# Fitting a nanobody to an acidic, helical surface

A surface crowded with carboxylates is hard to bind. Each one is well hydrated, so a binder that covers it must replace the lost water with suitable partners, while also fitting the nonpolar side chains in between. The nucleoid-associated protein BUCNMO_363 poses this problem at a site where helices rich in aspartate and glutamate, interspersed with leucine and isoleucine, lie beside strand and loop segments.

Target sequence: MFTKDKINNLMQQAQQMQDKMSQLQEEMAKIEVTGESGAGLVKVTINGIHNCKRVEIDQTLLEDDKEIIEDLATAAFNDAARRIAEEQKKRMSMLSTNTQIPTGFNFPFNF

Starting nanobody: DVQLVESGGGLVQPGGSLRLSCAASGFTSSRGEMGWFRQAPGKEREFIGAIYVSKGREFYAVSEWGRFTISRDNSKNTLYLQMNSLRPEDTAVYYCAAVPFSAKSSPSSWDYWGQGTLVTVSS

Folding the sequences together gives this model.
Amino acid sequence: MFTKDKINNLMQQAQQMQDKMSQLQEEMAKIEVTGESGAGLVKVTINGIHNCKRVEIDQTLLEDDKEIIEDLATAAFNDAARRIAEEQKKRMSMLSTNTQIPTGFNFPFNF
Amino acid sequence: DVQLVESGGGLVQPGGSLRLSCAASGFTSSRGEMGWFRQAPGKEREFIGAIYVSKGREFYAVSEWGRFTISRDNSKNTLYLQMNSLRPEDTAVYYCAAVPFSAKSSPSSWDYWGQGTLVTVSS
């Protein structure tokens, strides 16, 4: 049986969770990762909300076949995406540890 | 399925040379890479270099430029690592690795690994 005080406490906990999730999204936007391929000849930098900030292609690759450049760019982007996903997972795990999250609660992440 | 088997490891004196081989079976991707890694005791696995299979384009970690050369014999589907001017710091287990080009390129950088071959450079 929920009293008025217990309902208010549950609502306060839900609001605190919403505030922490909003803060997490703002923090993720400031986090950048760099994926690499071709021994660092291609680098792709994205942030935690998946904005691509920079693509770097080493000058020496400009003489190679376009297929090599395309494959390395794909690999670098996928490496960056993997790194950002790991960072998001780690930070979501910290959120679950610090608060009780109901089973089935979805977090708003941009993918 | 893909199998990678390294060979050619052993004991070598400082300043010596050694050629490692990696026999690949089942790896037929024309847009893939094959490469070499090493892991010294107590250290993380370290990238040495790789070759883009269809074009033979070589990529090396900066620290290994000049001493190590990667090559591949397409007719034998065999990757080589030529190591010259060996030093005691090169003592490690050397691994062959491969990655195909797929839309879901492994969350890790490399999908297939050999069991490794030990290289010991005595001081």

Every structure and outcome described here is a computed prediction, not a measurement. Residues are numbered sequentially along each chain, without an antibody scheme. Each round mutates the parent, meaning the best nanobody so far, and is compared with it. CDR1, CDR2 and CDR3 are the nanobody's three binding loops.

## Charged contacts and the CDR3 periphery

Round 1 makes Arg57→Asn in CDR2, where the arginine lies against target Asp64 and forms a salt bridge with it. Predicted affinity is lower, and the variant has no reliable placement on the target. Asparagine is short and neutral, so it probably cannot replace the ion pair.

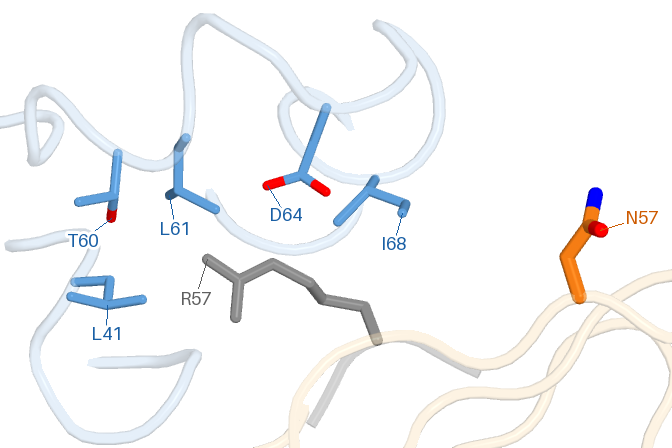
Arg57→Asn overlaid on the parent's pose near target Asp64 and Ile68, with the old side chain gray, the new one orange and target residues blue. The close-ups each come from a single predicted structure, whose polar contacts are dashed; the text counts only contacts that most of the models share.

Round 2 tries Ser106→His at a CDR3 position with no steady target contact. The mutation is predicted to weaken binding. No dependable pose emerges, and the serine's contacts offer no explanation.

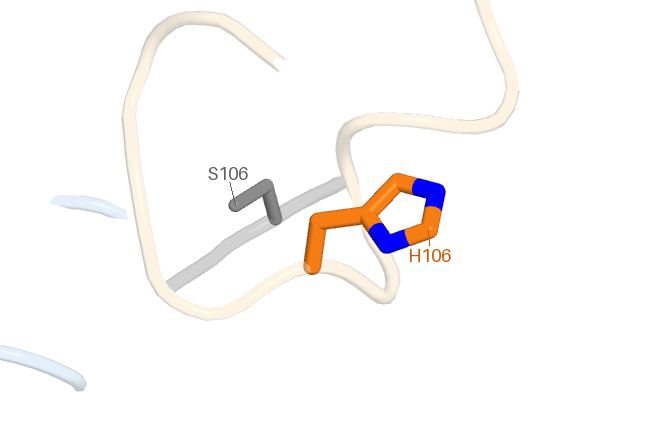
Ser106→His on the parent's pose, with no target residue near enough to draw.

In round 3, Pro107→Asp changes the next residue, which also lacks a steady contact. Predicted affinity is higher, and this variant becomes the parent. Asp107 makes no lasting contact either, while packing is lost between binder Lys55 and target Asp65, and between binder Phe101 and target Asp71. The contacts do not explain the gain; removing proline may let the loop settle differently.

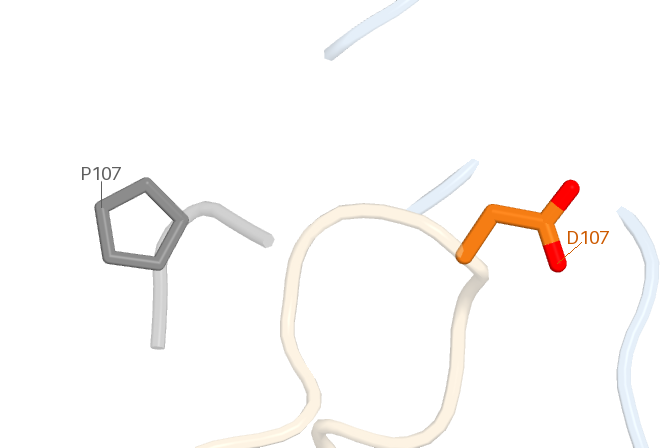
Pro107→Asp with the old binder laid on the new pose and no target residue close enough to show.

Round 4 turns to CDR1 with Arg31→His. In the new parent, this arginine rests on target Glu67 and forms salt bridges with both Glu67 and Asp71. Predicted affinity is lower, and the binding mode becomes uncertain. Histidine, shorter and mostly neutral, is probably a poor partner for two carboxylates.

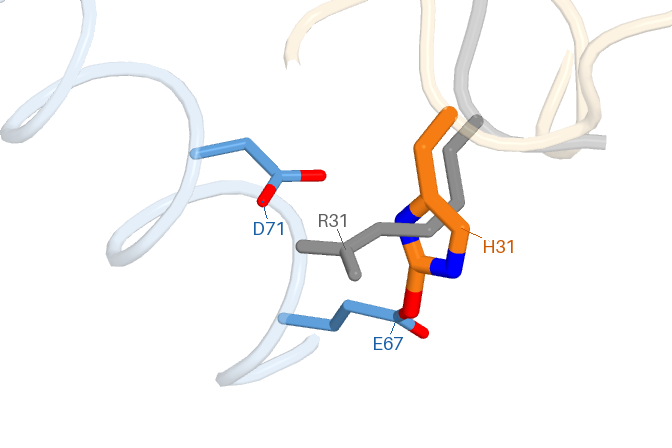
Arg31→His beside target Glu67 and Asp71.

Round 5 combines Phe101→Lys and Ser106→Glu. The phenylalanine only grazes target Asp71, and the serine now donates or accepts a hydrogen bond at target Arg82. Together the mutations are predicted to weaken binding greatly, leaving no credible pose. Both new charges look complementary on paper, but a salt bridge also needs suitable geometry. Neither mutation can be blamed alone.

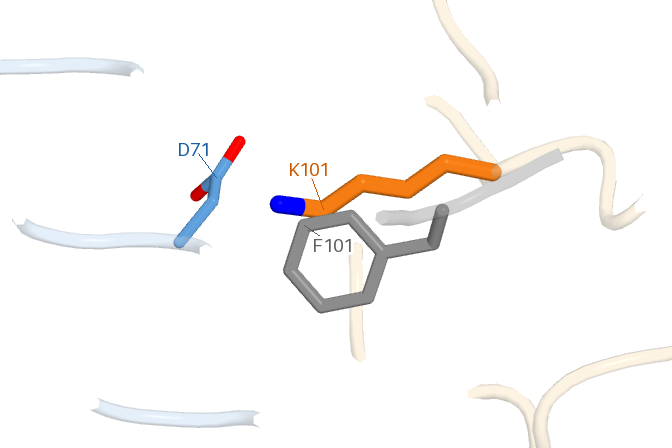
Phe101→Lys on the parent's pose, near target Asp71.

## CDR2 and the nonpolar patch

Round 6 pairs Phe59→Thr with Ser102→Tyr. Binder Phe59 sits against target Gly38, Leu41 and Leu72, while the serine touches target Asp71. Predicted affinity is far lower, and the complex cannot be modelled with confidence. Lost nonpolar packing, crowding by tyrosine, or both could be responsible.

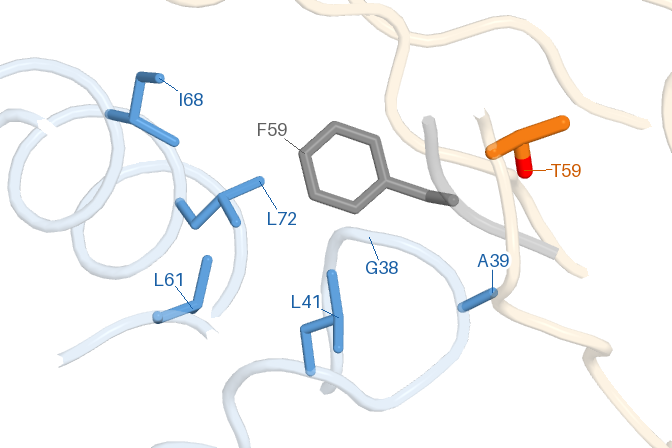
Phe59→Thr among target Gly38, Leu41 and Leu72.

Round 7 makes Phe59→Tyr alone, adding a hydroxyl to the ring on that same patch. This is predicted to weaken binding, and the pose is uncertain. The hydroxyl may crowd the site or be buried without a hydrogen-bond partner.

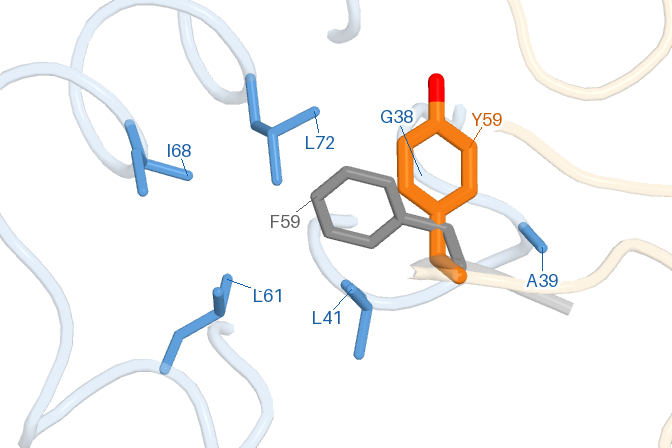
Phe59→Tyr facing target Gly38, Leu41 and Leu72.

In round 8, Phe59→Ile replaces the same ring with a branched aliphatic group. Predicted affinity is much lower, again without a trustworthy pose. Hydrophobicity alone seems insufficient. Since tyrosine costs less than isoleucine, the patch probably favors the reach and flat face of an aromatic ring.

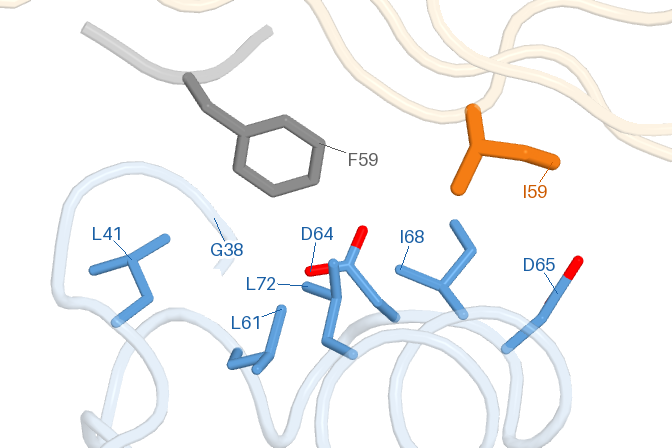
Phe59→Ile on the parent's pose, near target Leu41, Ile68 and Leu72.

Round 9 tests Tyr52→His. The tyrosine lies across target Ile68 and Asp71 and hydrogen-bonds to the latter. Predicted affinity is lower, and the variant finds no well-defined position. The smaller ring probably cannot both cover the isoleucine and reach the carboxylate.

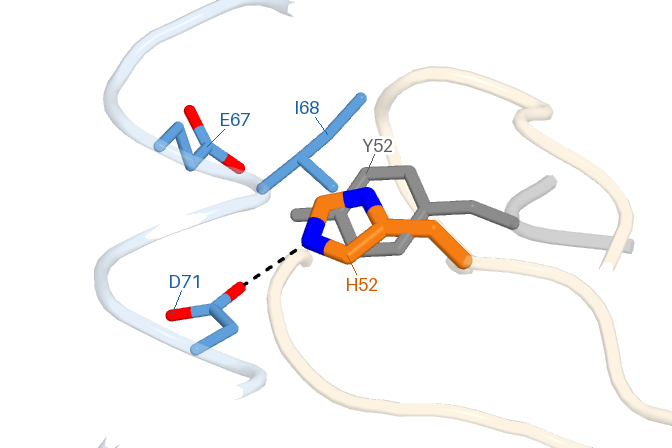
Tyr52→His beside target Glu67, Ile68 and Asp71.

Round 10 joins Arg57→Asn to Ser105→His. The arginine pairs with target Asp64, and the serine just brushes target Ala75. The combination is predicted to weaken binding sharply, with no reliable pose. The loss exceeds that of round 1, hinting that histidine adds a cost, although the parents differ.

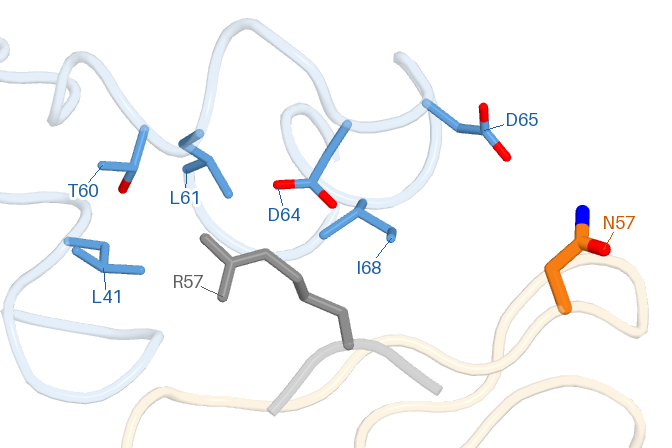
Arg57→Asn on the parent's pose, near target Asp64, Asp65 and Ile68.

## CDR3 between strand and helix

Round 11 makes Lys104→Ser, where the lysine has only a glancing contact with target Ala75. Predicted affinity is higher, and Ser104 joins Asp107 in the parent. The serine fits against target Asp79 and hydrogen-bonds to it. Binder Ser105 gains hydrogen bonds to target Glu36, one involving backbone, while binder Arg31 loses its contacts with target Glu67. A small side chain may let the loop seat more closely. Even on an acidic target, a positive charge without a partner need not help.

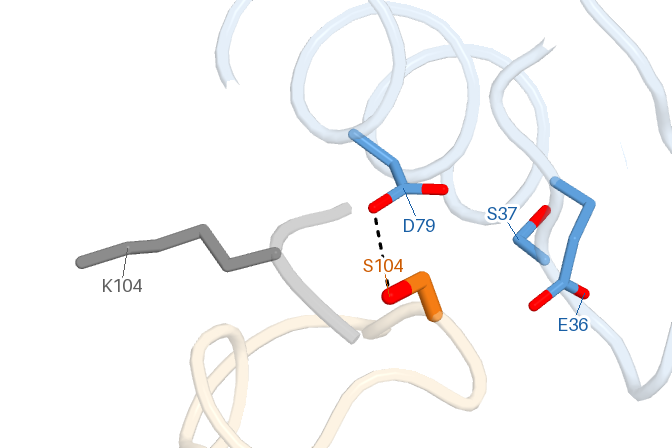
Lys104→Ser with the old binder laid on the new pose, near target Glu36, Ser37 and Asp79.

In round 12, Ser108→Trp replaces a serine hydrogen-bonded to target Arg82. Predicted affinity is about the same, so the parent stays. The indole lies against target Asn78, Asp79 and Arg82, and this packing may roughly offset the lost hydrogen bond.

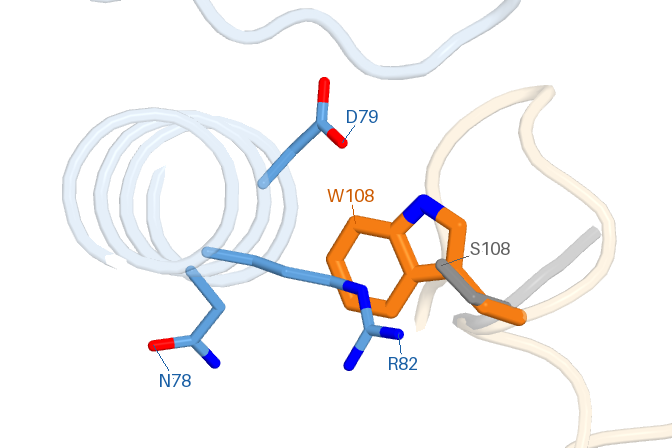
Ser108→Trp beside target Asn78, Asp79 and Arg82.

Round 13 combines Lys55→Tyr in CDR2 with Ser102→Arg in CDR3. The lysine touches target Asp65 and Ile68, forming a salt bridge with the aspartate, and the serine sits against target Asp71 and Leu72. Predicted affinity is far lower, and no convincing pose remains. Plausible causes, inseparable here, are the lost ion pair and a long arginine in a tight space.

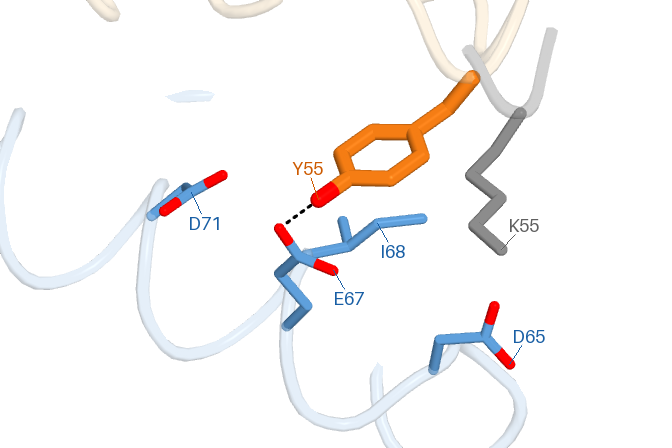
Lys55→Tyr near target Asp65 and Ile68.

Round 14 tries Ser106→Asn on the other serine hydrogen-bonded to target Arg82. Predicted binding is essentially unchanged, and the serine is kept. Asparagine rests against that arginine without the hydrogen bond, which suggests this particular bond is replaceable.

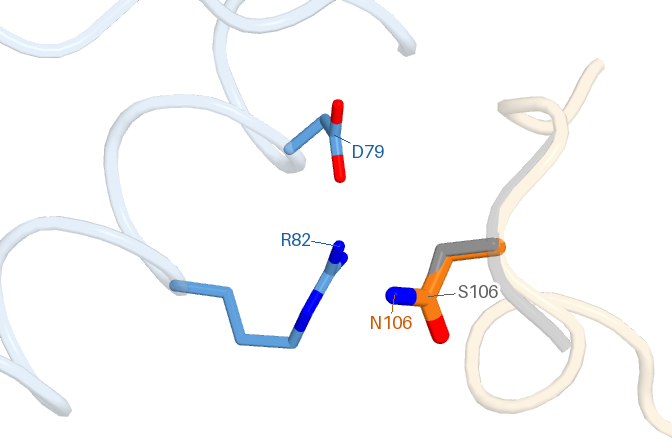
Ser106→Asn near target Asp79 and Arg82.

Round 15 makes Ser102→Ala and Ser109→Trp. The first serine touches target Asp71 and Leu72, and the second has no steady contact. The pair is predicted to strengthen binding, and both mutations enter the parent. Ala102 keeps the contact with target Asp71. Trp109 spreads over target Asn78, Asp79 and Arg82 and hydrogen-bonds to Asp79, while binder Ser104 adds a hydrogen bond to target Glu36. The broader CDR3 contact may account for the gain, but neither mutation is tested alone.

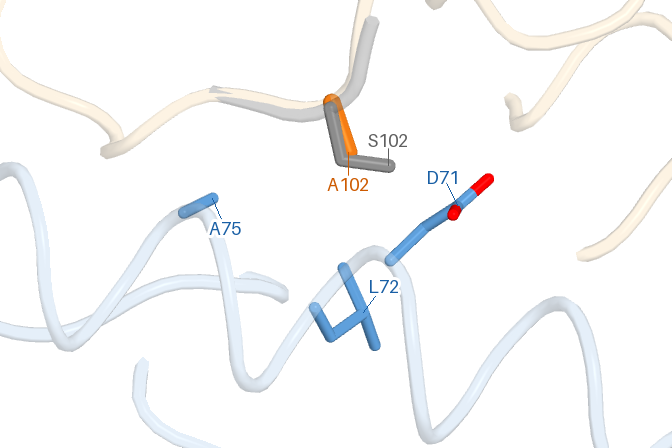
Ser102→Ala facing target Asp71, Leu72 and Ala75.

## Partners of the target's carboxylates

Round 16 pairs Arg31→Tyr with Ser105→Asn. The arginine forms a salt bridge with target Asp71, and the serine hydrogen-bonds to target Glu36. Predicted affinity is much lower. Tyr31 holds no steady contact, and Asn105 only skims the glutamate. Binder Tyr52 and Ser104 also lose hydrogen bonds to target Glu67 and Glu36, respectively, and binder Lys55 loses its packing with target Asp65. Disturbing two polar anchors at once seems to loosen their neighbors too.

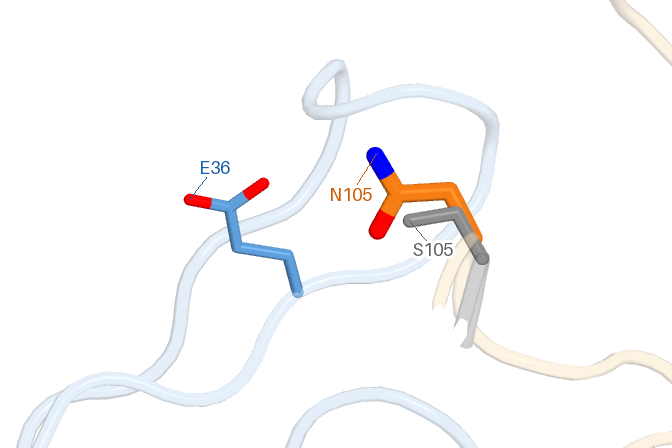
Ser105→Asn beside target Glu36.

Round 17 makes Tyr52→Glu. In this parent the tyrosine hydrogen-bonds to target Glu67 and Asp71 while lying against Ile68 and Asp71. The mutation is predicted to weaken binding severely, and the pose is unresolved. Glutamate removes the ring and probably puts negative charge beside two carboxylates, which would explain a larger penalty than histidine's.

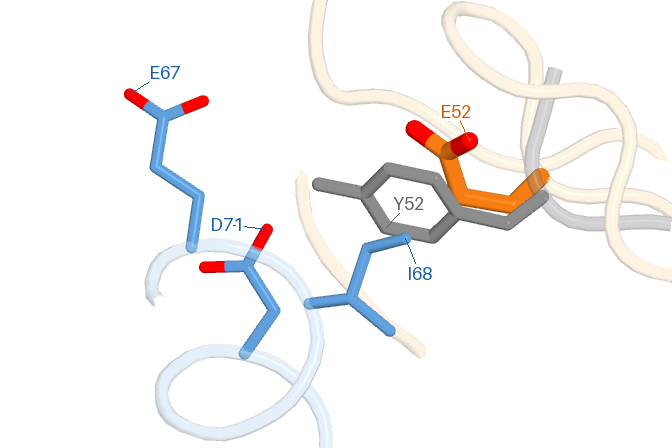
Tyr52→Glu near target Glu67, Ile68 and Asp71.

Round 18 combines Arg31→Tyr and Tyr52→Arg, exchanging two side chains that both engage target Asp71. Predicted affinity is far lower, with no dependable placement. The binder's composition and net charge are unchanged, so the position of each group appears to be what matters.

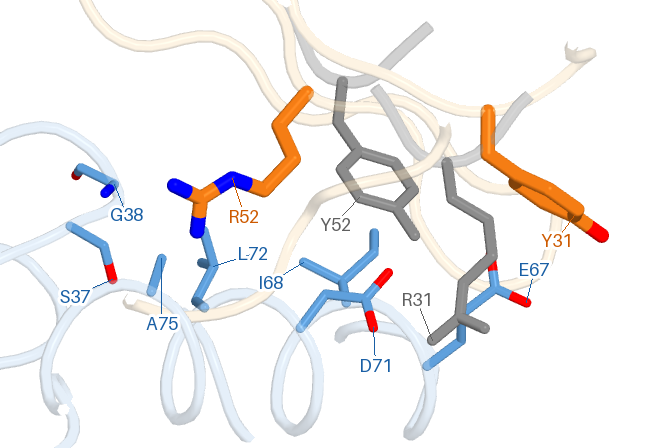
Tyr52→Arg and Arg31→Tyr on the parent's pose, near target Glu67, Ile68 and Asp71.

In round 19, Trp109→Asp replaces the indole that covers target Asn78, Asp79 and Arg82 and hydrogen-bonds to Asp79. Predicted affinity hardly moves, and the parent is retained. Asp109 forms a salt bridge with target Arg82 but sits near the like charge of Asp79. Binder Ser104 and Ser108 lose their hydrogen bonds to the target, while Ala102 and Ser104 gain packing against target Leu72 and Glu36, respectively. These changes may cancel, and tryptophan is evidently not the only workable residue here.

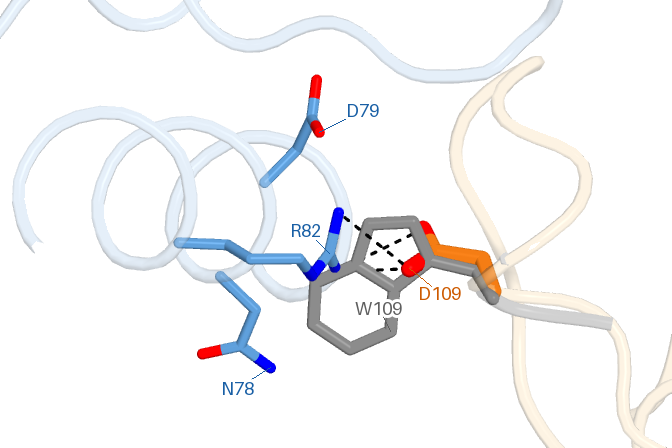
Trp109→Asp beside target Asn78, Asp79 and Arg82.

## The whole interface

The best design is the round 15 variant, carrying Ser102→Ala, Lys104→Ser, Pro107→Asp and Ser109→Trp, all in CDR3. Its predicted affinity is far higher than that of the start, and its interface is modelled with moderate confidence.

Final sequence: DVQLVESGGGLVQPGGSLRLSCAASGFTSSRGEMGWFRQAPGKEREFIGAIYVSKGREFYAVSEWGRFTISRDNSKNTLYLQMNSLRPEDTAVYYCAAVPFAASSSDSWWDYWGQGTLVTVSS

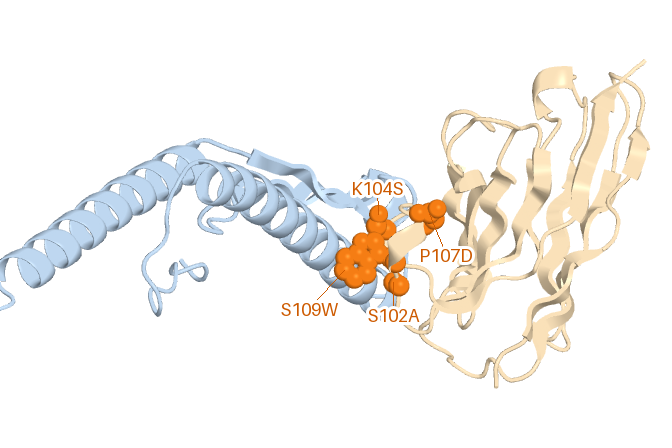
The final complex, with the target pale blue, the binder pale orange and side chains that differ from the start as orange spheres.

The predictions favor a binder with two aromatic anchors flanked by long positive side chains. Binder Phe59 supplies a plain nonpolar ring for target Gly38, Leu41 and Leu72, beside the untested contact of framework Phe47 with target Ala39. Binder Tyr52 offers a ring to target Ile68 and hydrogen bonds to Glu67 and Asp71. Around them, binder Arg31, Lys55 and Arg57 pair with target Asp71, Asp65 and Asp64, although the lysine's contribution is never isolated.

In CDR3, the predictions favor a small residue at 102, serines at 104 and 105 for hydrogen bonding around target Glu36 and Asp79, and aspartate over proline at 107. The edge near target Arg82 is more tolerant, accepting asparagine at binder position 106, tryptophan at 108, and either tryptophan or aspartate at 109.

The predictions argue against shortening or neutralizing the paired arginines, altering either aromatic anchor, and placing histidine at 106 or an acid at 52. Larger residues at 102 and 105 also look unfavorable, though that evidence comes only from paired mutations. On this acidic surface, the placement and shape of each side chain appear to count for more than overall positive charge.